Mutations in a nanobody designed against a Dysgonomonas phosphohydrolase

The target was a metal-dependent HD superfamily phosphohydrolase from Dysgonomonas, possibly a single domain of it: MLKQLFTELVSNYSADNKLSVRLWNEIEINYRDAGRYYHDLNHIRKMYDELSQVKDQTEDWDAMLFALFYHDIIYHTKRMDNESESALLAAKRLNEIQHFQKDRINRCSVHILATKGHHKSLDNDTNLFIDADLSILGSESDVYKQYIKDIRREYFIYSDKEYAYGRKKALSNFLNMKQIFKTPHFLSRYEDQARKNIQEELDLLAV

The starting binder was this nanobody: EVQLVESGGGVVQPGGSLRLSCVASRIWLEYVILAWYRQTPGNQRDWLATIGWGGWQFYADSVKGRFTVSRDNAKNTVYLQMNSLRPEDTALYYCRDNLPTYWGQGTLVTVSS

Here is the predicted structure of the unmutated complex.
Amino acid sequence: MLKQLFTELVSNYSADNKLSVRLWNEIEINYRDAGRYYHDLNHIRKMYDELSQVKDQTEDWDAMLFALFYHDIIYHTKRMDNESESALLAAKRLNEIQHFQKDRINRCSVHILATKGHHKSLDNDTNLFIDADLSILGSESDVYKQYIKDIRREYFIYSDKEYAYGRKKALSNFLNMKQIFKTPHFLSRYEDQARKNIQEELDLLAV
Amino acid sequence: EVQLVESGGGVVQPGGSLRLSCVASRIWLEYVILAWYRQTPGNQRDWLATIGWGGWQFYADSVKGRFTVSRDNAKNTVYLQMNSLRPEDTALYYCRDNLPTYWGQGTLVTVSS
């Protein structure tokens, strides 16, 4: 499903079948990397499902899809530049797609960069993108509990104390936002449950 | 091969300002997306700002409002204007584009009283 979605997306802008296959292989290899328990192809598929529910509110759906596939392509738990490096790689690869215009590549990079801080943007497509990225926070309790286990496994190189310190900081940043979710669909659907989930996890991390 | 050369670092007191430059050979910077990073000894590189085609800009929270990225296409140069500098801004600063490049030597910024 994801391979076909991506290769069909590329085919709208390039007749080069070898290009679409090569780009997909790079995407697949990175998202199947050992040590990815949450930031894998399942995350891409679930985020695609969330974005599809708001497709009619997007200005540039194809740019959203390209940003989706590339936004976590660089992901190393020890690094603090994953989003910027993902955006640069995205721009490099999208520039190889002959008829995909530079202003749309710029928009993809902005979507990807916004996933670092998840702050409200003047671009509604960016707001929809970061909301879909955060939708896991507002999932039902059992799904959220599995998500926190998967994230802990990704950060296996950190001791429990080191992990808890960093995780508490990240979760507190979300609770300090006036709105975790920026757009009406995601706000009404996920905000209350996300705040409950985050607070419950923070209570468990009490160090 | 493409080389990006950072310059403009130095020693400055807290609250001071510096302007860093990124100059490229063998490419036109107006045709690339360029990002600024910094690194302290023993830590991973941290992203600061990105400037894209047509001059759009994006900033990390830690520097938003204090740092400004800009481009001068006539000089094939991208700048990082750093204002209200703090001791925690002390680092090696690097620029990197969306083409295959390696990390250069960077330019050192020291903020100390």

The site covered helical surface on the target from Ser84 to Lys92 and from Lys102 to Lys116, along with loop residues Lys78 to Asp81 and His119. It mixed nonpolar side chains such as Leu88, Ala91 and Leu113 with polar ones such as Glu85 and Asn106. The nanobody met it with all three CDRs and part of its framework. Numbering is sequential along each chain and follows no antibody scheme. All structures here, and all gains, losses and ties, were computed rather than measured.

Trial 1 made G52L and W53F in CDR2 of the starting design. Gly52 had grazed the target's Asn106, while Trp53 had packed against Ala91, Lys102, Ile105 and Asn106 and made a backbone hydrogen bond with Asn106. Bearing these substitutions, the binder was predicted to bind much more strongly, and it became the running best. Leu52 packed on Asn106, and Phe53 kept all of the tryptophan's contacts except Ala91. Elsewhere, the binder's Asp46 gained a salt bridge to Lys116 and its Trp103 reached Glu85, while Trp56 loosened from Asn106 and Trp47 lost a hydrogen bond to Ser84. Leucine beside a smaller ring may have fitted the helix better, though neither mutation was tested alone.

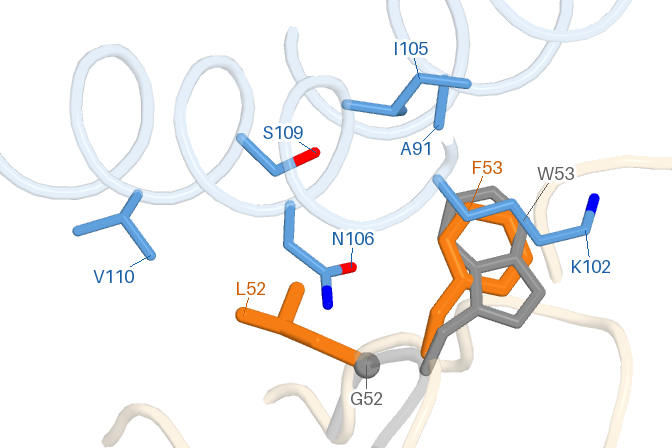
G52L and W53F near the target's Lys102, Ile105 and Asn106, with old side chains gray, new ones orange and target residues blue. In every panel, a dashed line is a polar contact in that particular model; the discussion ignores those that don't recur across predictions.

Trial 2 paired F58A in CDR2 with R96H in CDR3. Phe58 had rested on the target's Leu113 and Ala114, and Arg96 had packed on Glu85 and Leu88, forming a salt bridge with the glutamate. This variant was expected to engage the target less tightly than the running best. Ala58 only brushed Leu113, His96 offered Glu85 a hydrogen bond in place of the salt bridge, and the binder's Asp46 lost Met80 and Lys116. Less nonpolar cover and weaker charge pairing could both have contributed.

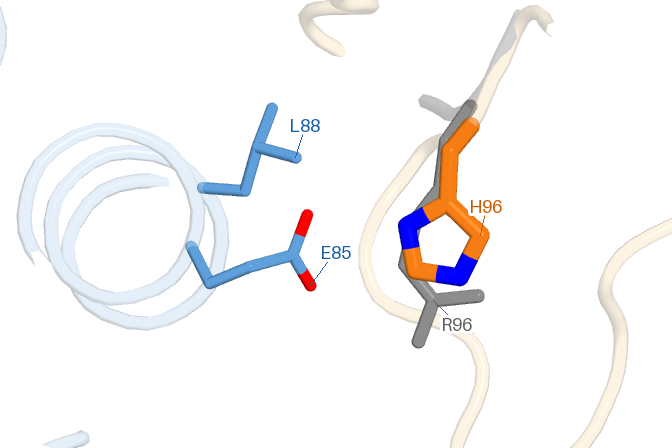
R96H with the target's Glu85 and Leu88.

Trial 3 combined F53S with D97F in CDR3. Phe53 had lain against the target's Lys102, Ile105 and Asn106, whereas Asp97 had hardly touched Leu88. Predicted binding was sharply down, and no reliable pose emerged. Serine could not supply the ring's packing surface, but the bulky Phe97 may also have disturbed CDR3.

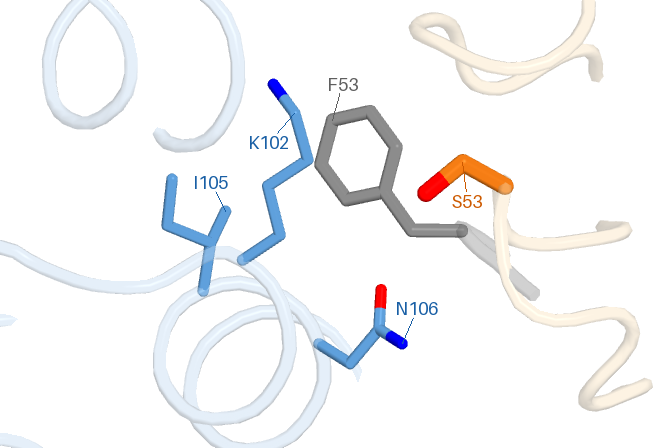
F53S superimposed on the running best's pose, near the target's Lys102, Ile105 and Asn106.

Trial 4 changed CDR3 with R96L and N98D. Arg96 had paired with the target's Glu85, and Asn98 had packed on Leu88, Ala91 and Lys92. With these substitutions, the binder was modelled as binding far less strongly and could not be placed with confidence. Leucine cannot form a salt bridge, and aspartate brought negative charge to a partly nonpolar patch, so either could have been costly.

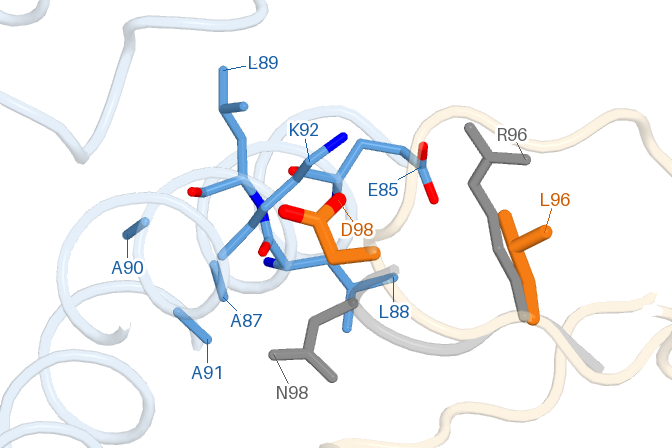
R96L and N98D superimposed on the running best's pose, near the target's Glu85, Leu88, Ala91 and Lys92.

Trial 5 tried L52T and F53W, replacing the leucine that touched the target's Asn106 and the ring that spanned Lys102, Ile105 and Asn106. The variant was predicted to hold the target far less tightly than the running best. Its pose was uncertain. Tryptophan had been accommodated beside Gly52 in the starting design, so the trouble may have been the branched, polar threonine or its pairing with the larger ring.

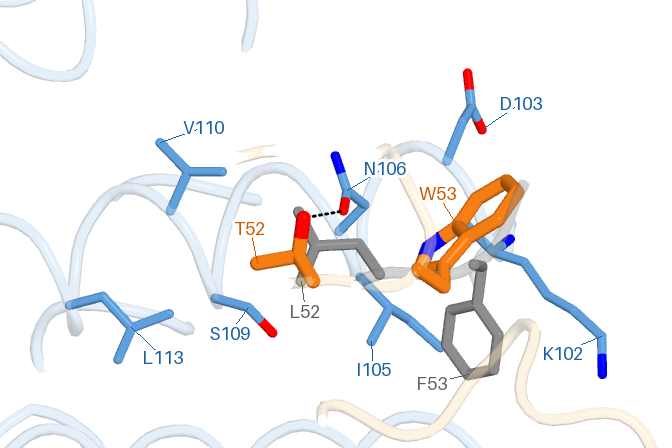
L52T and F53W near the target's Lys102, Ile105, Asn106 and Ser109.

Trial 6 put L52T together with F53K, altering the same contacts around the target's Asn106. Computed binding fell steeply, again without a dependable pose. Lysine removed the ring and may have been repelled by the target's Lys102. The shared L52T cast suspicion on threonine, although it was never isolated.

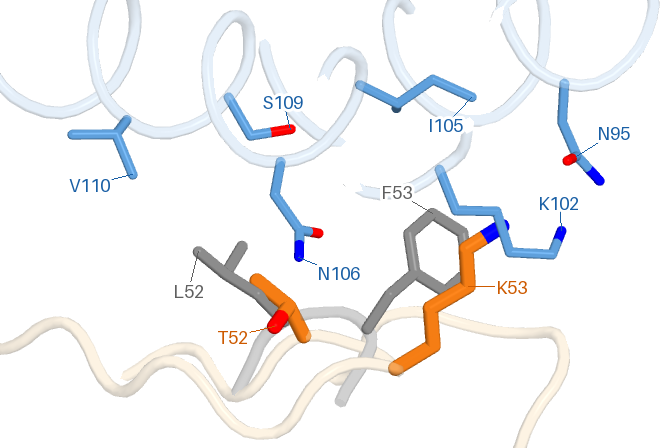
L52T and F53K superimposed on the running best's pose, near the target's Lys102, Ile105 and Asn106.

Trial 7 made F58Q alone, at the ring lying on the target's Leu113 and Ala114. Bearing it, the binder was predicted to bind much less strongly. Gln58 touched Val110 and Leu113 but not Ala114. The binder's Asp46 again lost Met80 and Lys116, and Arg96 left Leu88. This nonpolar patch probably needed a broad hydrophobic partner, which neither glutamine nor alanine provided.

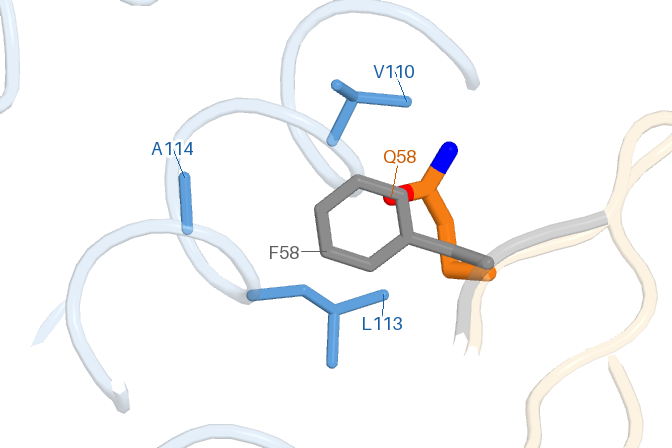
F58Q with the target's Val110, Leu113 and Ala114.

Trial 8 tested I33F in CDR1, where isoleucine had packed on the target's Leu88 and Ala91. The variant was expected to engage far less tightly than the running best, and it found no convincing pose. Since both side chains are hydrophobic, size or shape was the likelier problem.

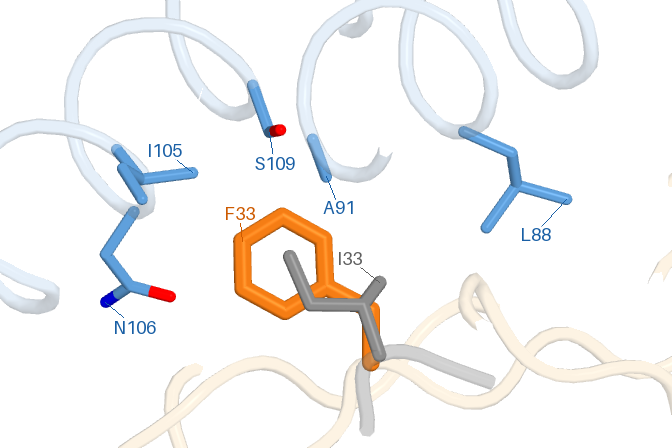
I33F near the target's Leu88, Ala91 and Ile105.

Trial 9 joined I33T with N98Q. Both original residues had touched the target's Leu88 and Ala91, and Asn98 had also reached Lys92. Predicted binding was down by a wide margin, with no trustworthy pose. Threonine offered less nonpolar surface and glutamine added length, so both may have spoiled a close fit.

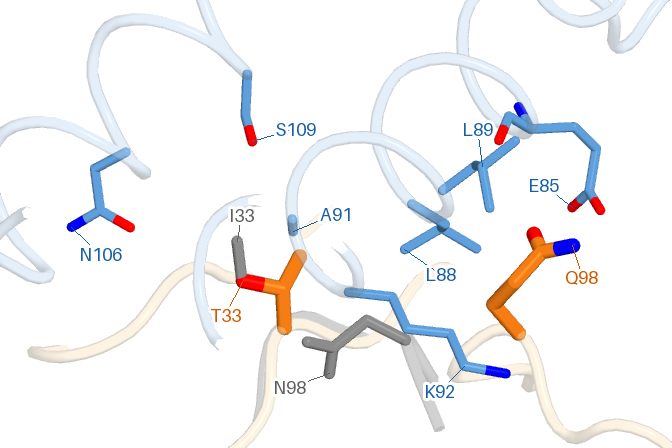
I33T and N98Q superimposed on the running best's pose, near the target's Leu88, Ala91 and Lys92.

Trial 10 introduced T50N in CDR2 and D97L. Thr50 had packed on the target's Leu113, and Asp97 had skimmed Leu88. The binder carrying both was computed to bind far less strongly, and its position was unresolved. Asparagine may have suited Leu113 poorly. Alternatively, Asp97 may have helped shape CDR3, since both variants that made it hydrophobic lost their pose.

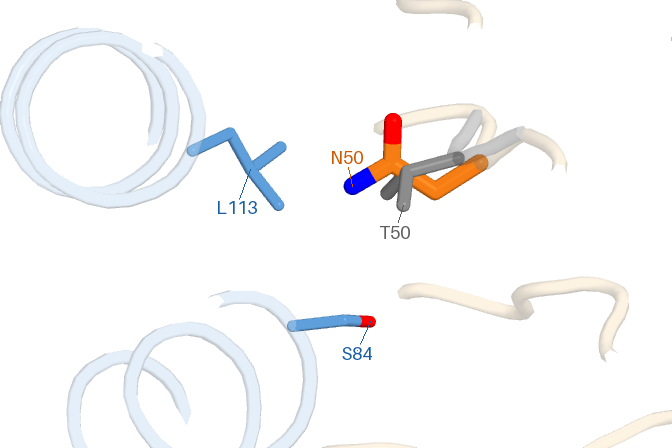
T50N superimposed on the running best's pose, near the target's Ser84 and Leu113.

Trial 11 made N98E by itself, at the asparagine against the target's Leu88, Ala91 and Lys92. This binder was predicted to engage much less tightly than the running best. It docked differently, with Glu98 against Val110. A longer, charged side chain apparently did not suit the original spot, despite the nearby lysine.

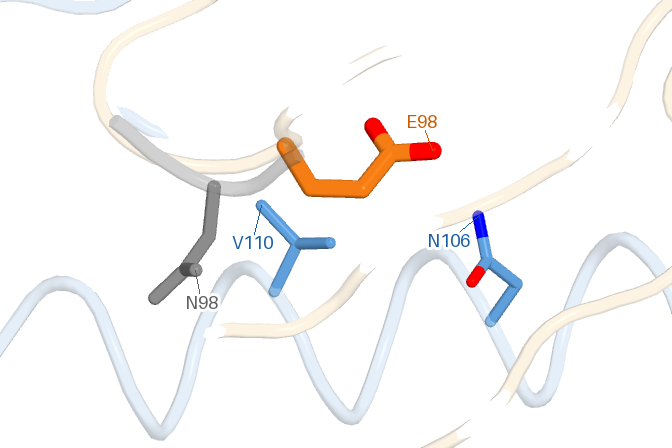
N98E near the target's Asn106 and Val110, with the two binders superimposed.

Trial 12 tested Y31D in CDR1, where tyrosine had made no steady contact with the target. Predicted binding was up, and the variant became the running best. Asp31 lightly touched Lys102, and the binder's Phe58 added a contact with Val110. Attraction between the acid and the lysine was a plausible cause, although no salt bridge appeared.

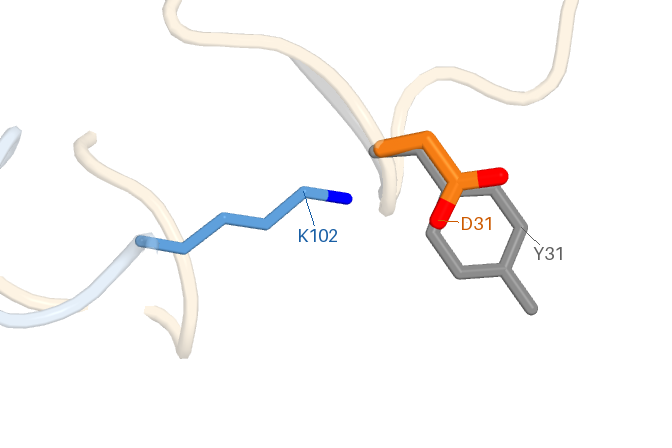
Y31D with the target's Lys102.

Trial 13 combined F53Y and N98D. Phe53 had packed on the target's Lys102, Ile105 and Asn106, and Asn98 on Leu88 and Ala91. With this pair, the binder was expected to bind far less strongly. Both new residues kept those contacts, but the binder's Asp46 lost Met80 and Lys116, and Phe58 lost Ala114. The local contacts did not explain the drop, though an acid at position 98 had also fared badly as glutamate.

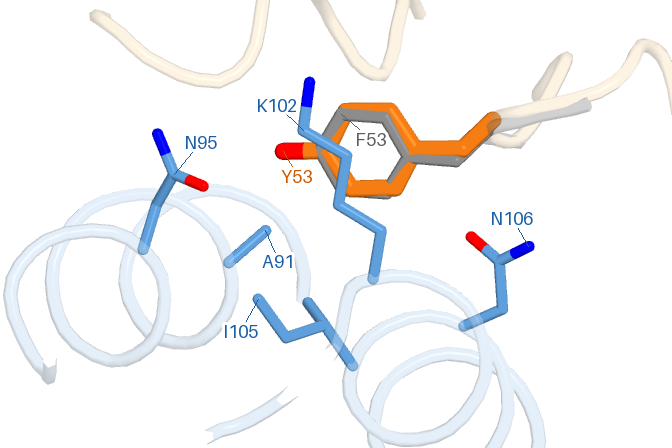
F53Y near the target's Lys102, Ile105 and Asn106.

Trial 14 made N98F and P100N in CDR3. Asn98 had lain on the target's Leu88 and Ala91, and Pro100 against Lys92. The variant was modelled as engaging much less tightly than the running best. Phe98 retained only Leu88, Asn100 made no lasting contact, and the framework's Tyr37 came away from Asp81 and Ser84. The ring may have been too large to let the binder seat fully, though the loss of proline could also have altered the loop.

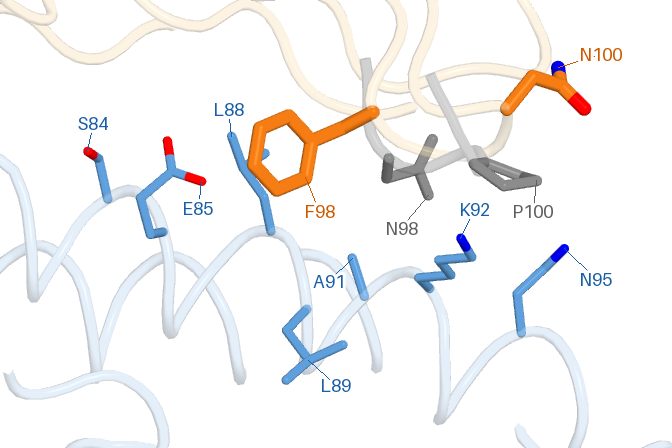
N98F and P100N near the target's Leu88, Ala91 and Lys92.

Trial 15 paired W56L in CDR2 with P100D. Trp56 had by then only grazed the target's Asn106, and Pro100 had packed on Lys92. Computed binding rose, and both mutations were carried into the running best. Leu56 still only grazed Asn106, and Asp100 had no steady contact, so the contacts left the gain unexplained. Longer-range attraction to Lys92 was possible, but neither mutation could be credited alone.

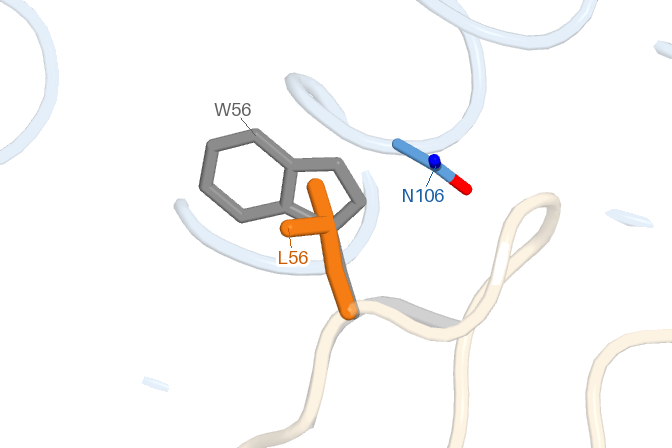
W56L with the target's Asn106.

Trial 16 tried V32T in CDR1, at a valine with no persistent target contact. Bearing it, the binder was predicted to bind with about the same strength, and the running best was retained. Threonine also stayed clear of the target, which probably explained why this similarly shaped replacement mattered little.

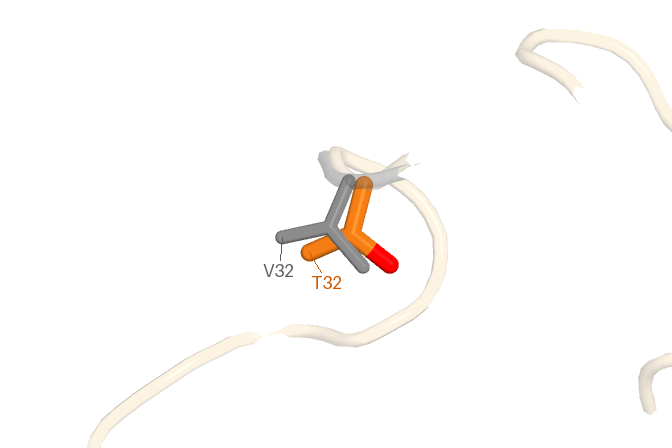
V32T, with no target residue close enough to be drawn.

Trial 17 made L52Y and F53N. Leu52 had touched the target's Asn106, and Phe53 had covered Lys102, Ile105 and Asn106. The variant was expected to hold the target far less tightly than the running best. The pose changed, with Tyr52 packing on Leu88 and Ala91 and hydrogen bonding to Ser109, and Asn53 hydrogen bonding to Glu85. These new bonds apparently did not make up for the original CDR2 fit.

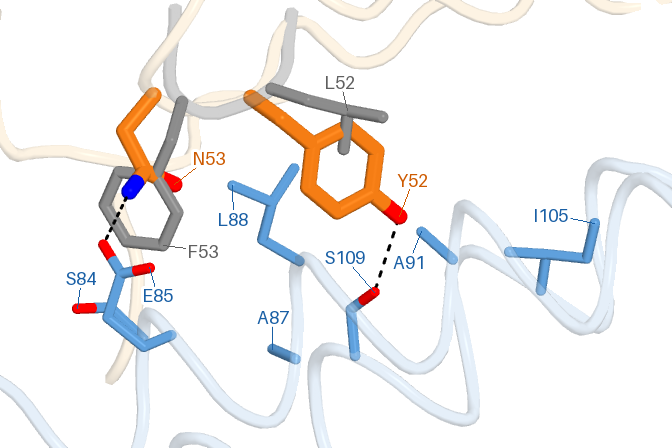
L52Y and F53N near the target's Glu85, Leu88, Ala91 and Ser109, with the two binders superimposed.

Trial 18 combined G54L in CDR2 with N98Y. Gly54 had made no steady target contact, and Asn98 had packed on the target's Leu88 and Ala91. Predicted binding was far down. Leu54 met Asp103 and Tyr98 met Leu89. The binder's Glu30 gained a salt bridge to Lys102, but Gln44 lost Arg79, and Asp46 lost Met80 and Lys116. Added bulk at either position may have tipped the framework away from the target.

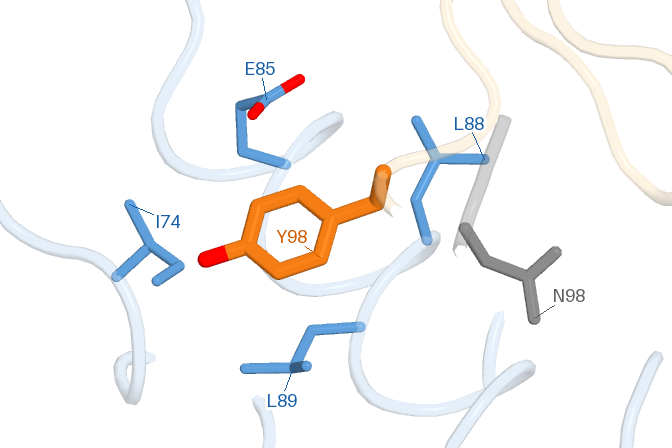
N98Y near the target's Glu85, Leu88 and Leu89, with the two binders superimposed.

The best design overall came from trial 15 and carried Y31D, G52L, W53F, W56L and P100D. It had a confidently modelled interface and was predicted to bind much more strongly than the starting design.

Its sequence was: EVQLVESGGGVVQPGGSLRLSCVASRIWLEDVILAWYRQTPGNQRDWLATILFGGLQFYADSVKGRFTVSRDNAKNTVYLQMNSLRPEDTALYYCRDNLDTYWGQGTLVTVSS

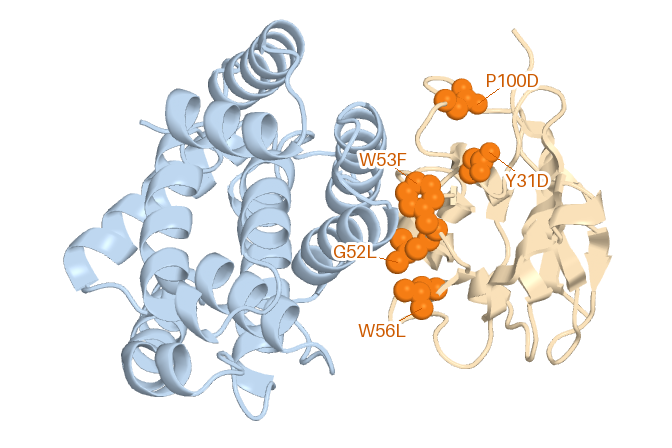
The whole final complex, with the target pale blue, the binder pale orange and the side chains that differ from the start as orange spheres.

The predictions favored a binder that covered the target's helices with closely fitted side chains. In CDR2, that meant Leu52 against Asn106, Phe53 across Lys102, Ile105 and Asn106, and a hydrophobic ring at position 58 over Val110, Leu113 and Ala114. Near the target's Leu88 and Ala91, they favored the moderately sized Ile33 and the small, neutral Asn98, with positively charged Arg96 paired to Glu85. Single mutations supported the choices at 33, 58 and 98, while the evidence at 52, 53 and 96 came only from pairs.

The framework also carried the modelled interface, although it was never mutated. The binder's Tyr37 hydrogen bonded to Ser84 and Glu85, Trp47 packed on Ser84, Leu113 and Lys116, and Asp61 hydrogen bonded to His119. Its Asp46 formed a salt bridge with Lys116 that several weaker-predicted variants lost.

The room for change lay mostly at the edges, where the predictions favored Asp31 near the target's Lys102 and the combination of Leu56 with Asp100, and tolerated Thr32. They disfavored a ring at 33, glutamine at 58 and glutamate at 98. With less certainty, they also argued against other acidic or larger residues at 98, losing the ring at 53 or the charge at 96, threonine at 52 and hydrophobic replacements for Asp97.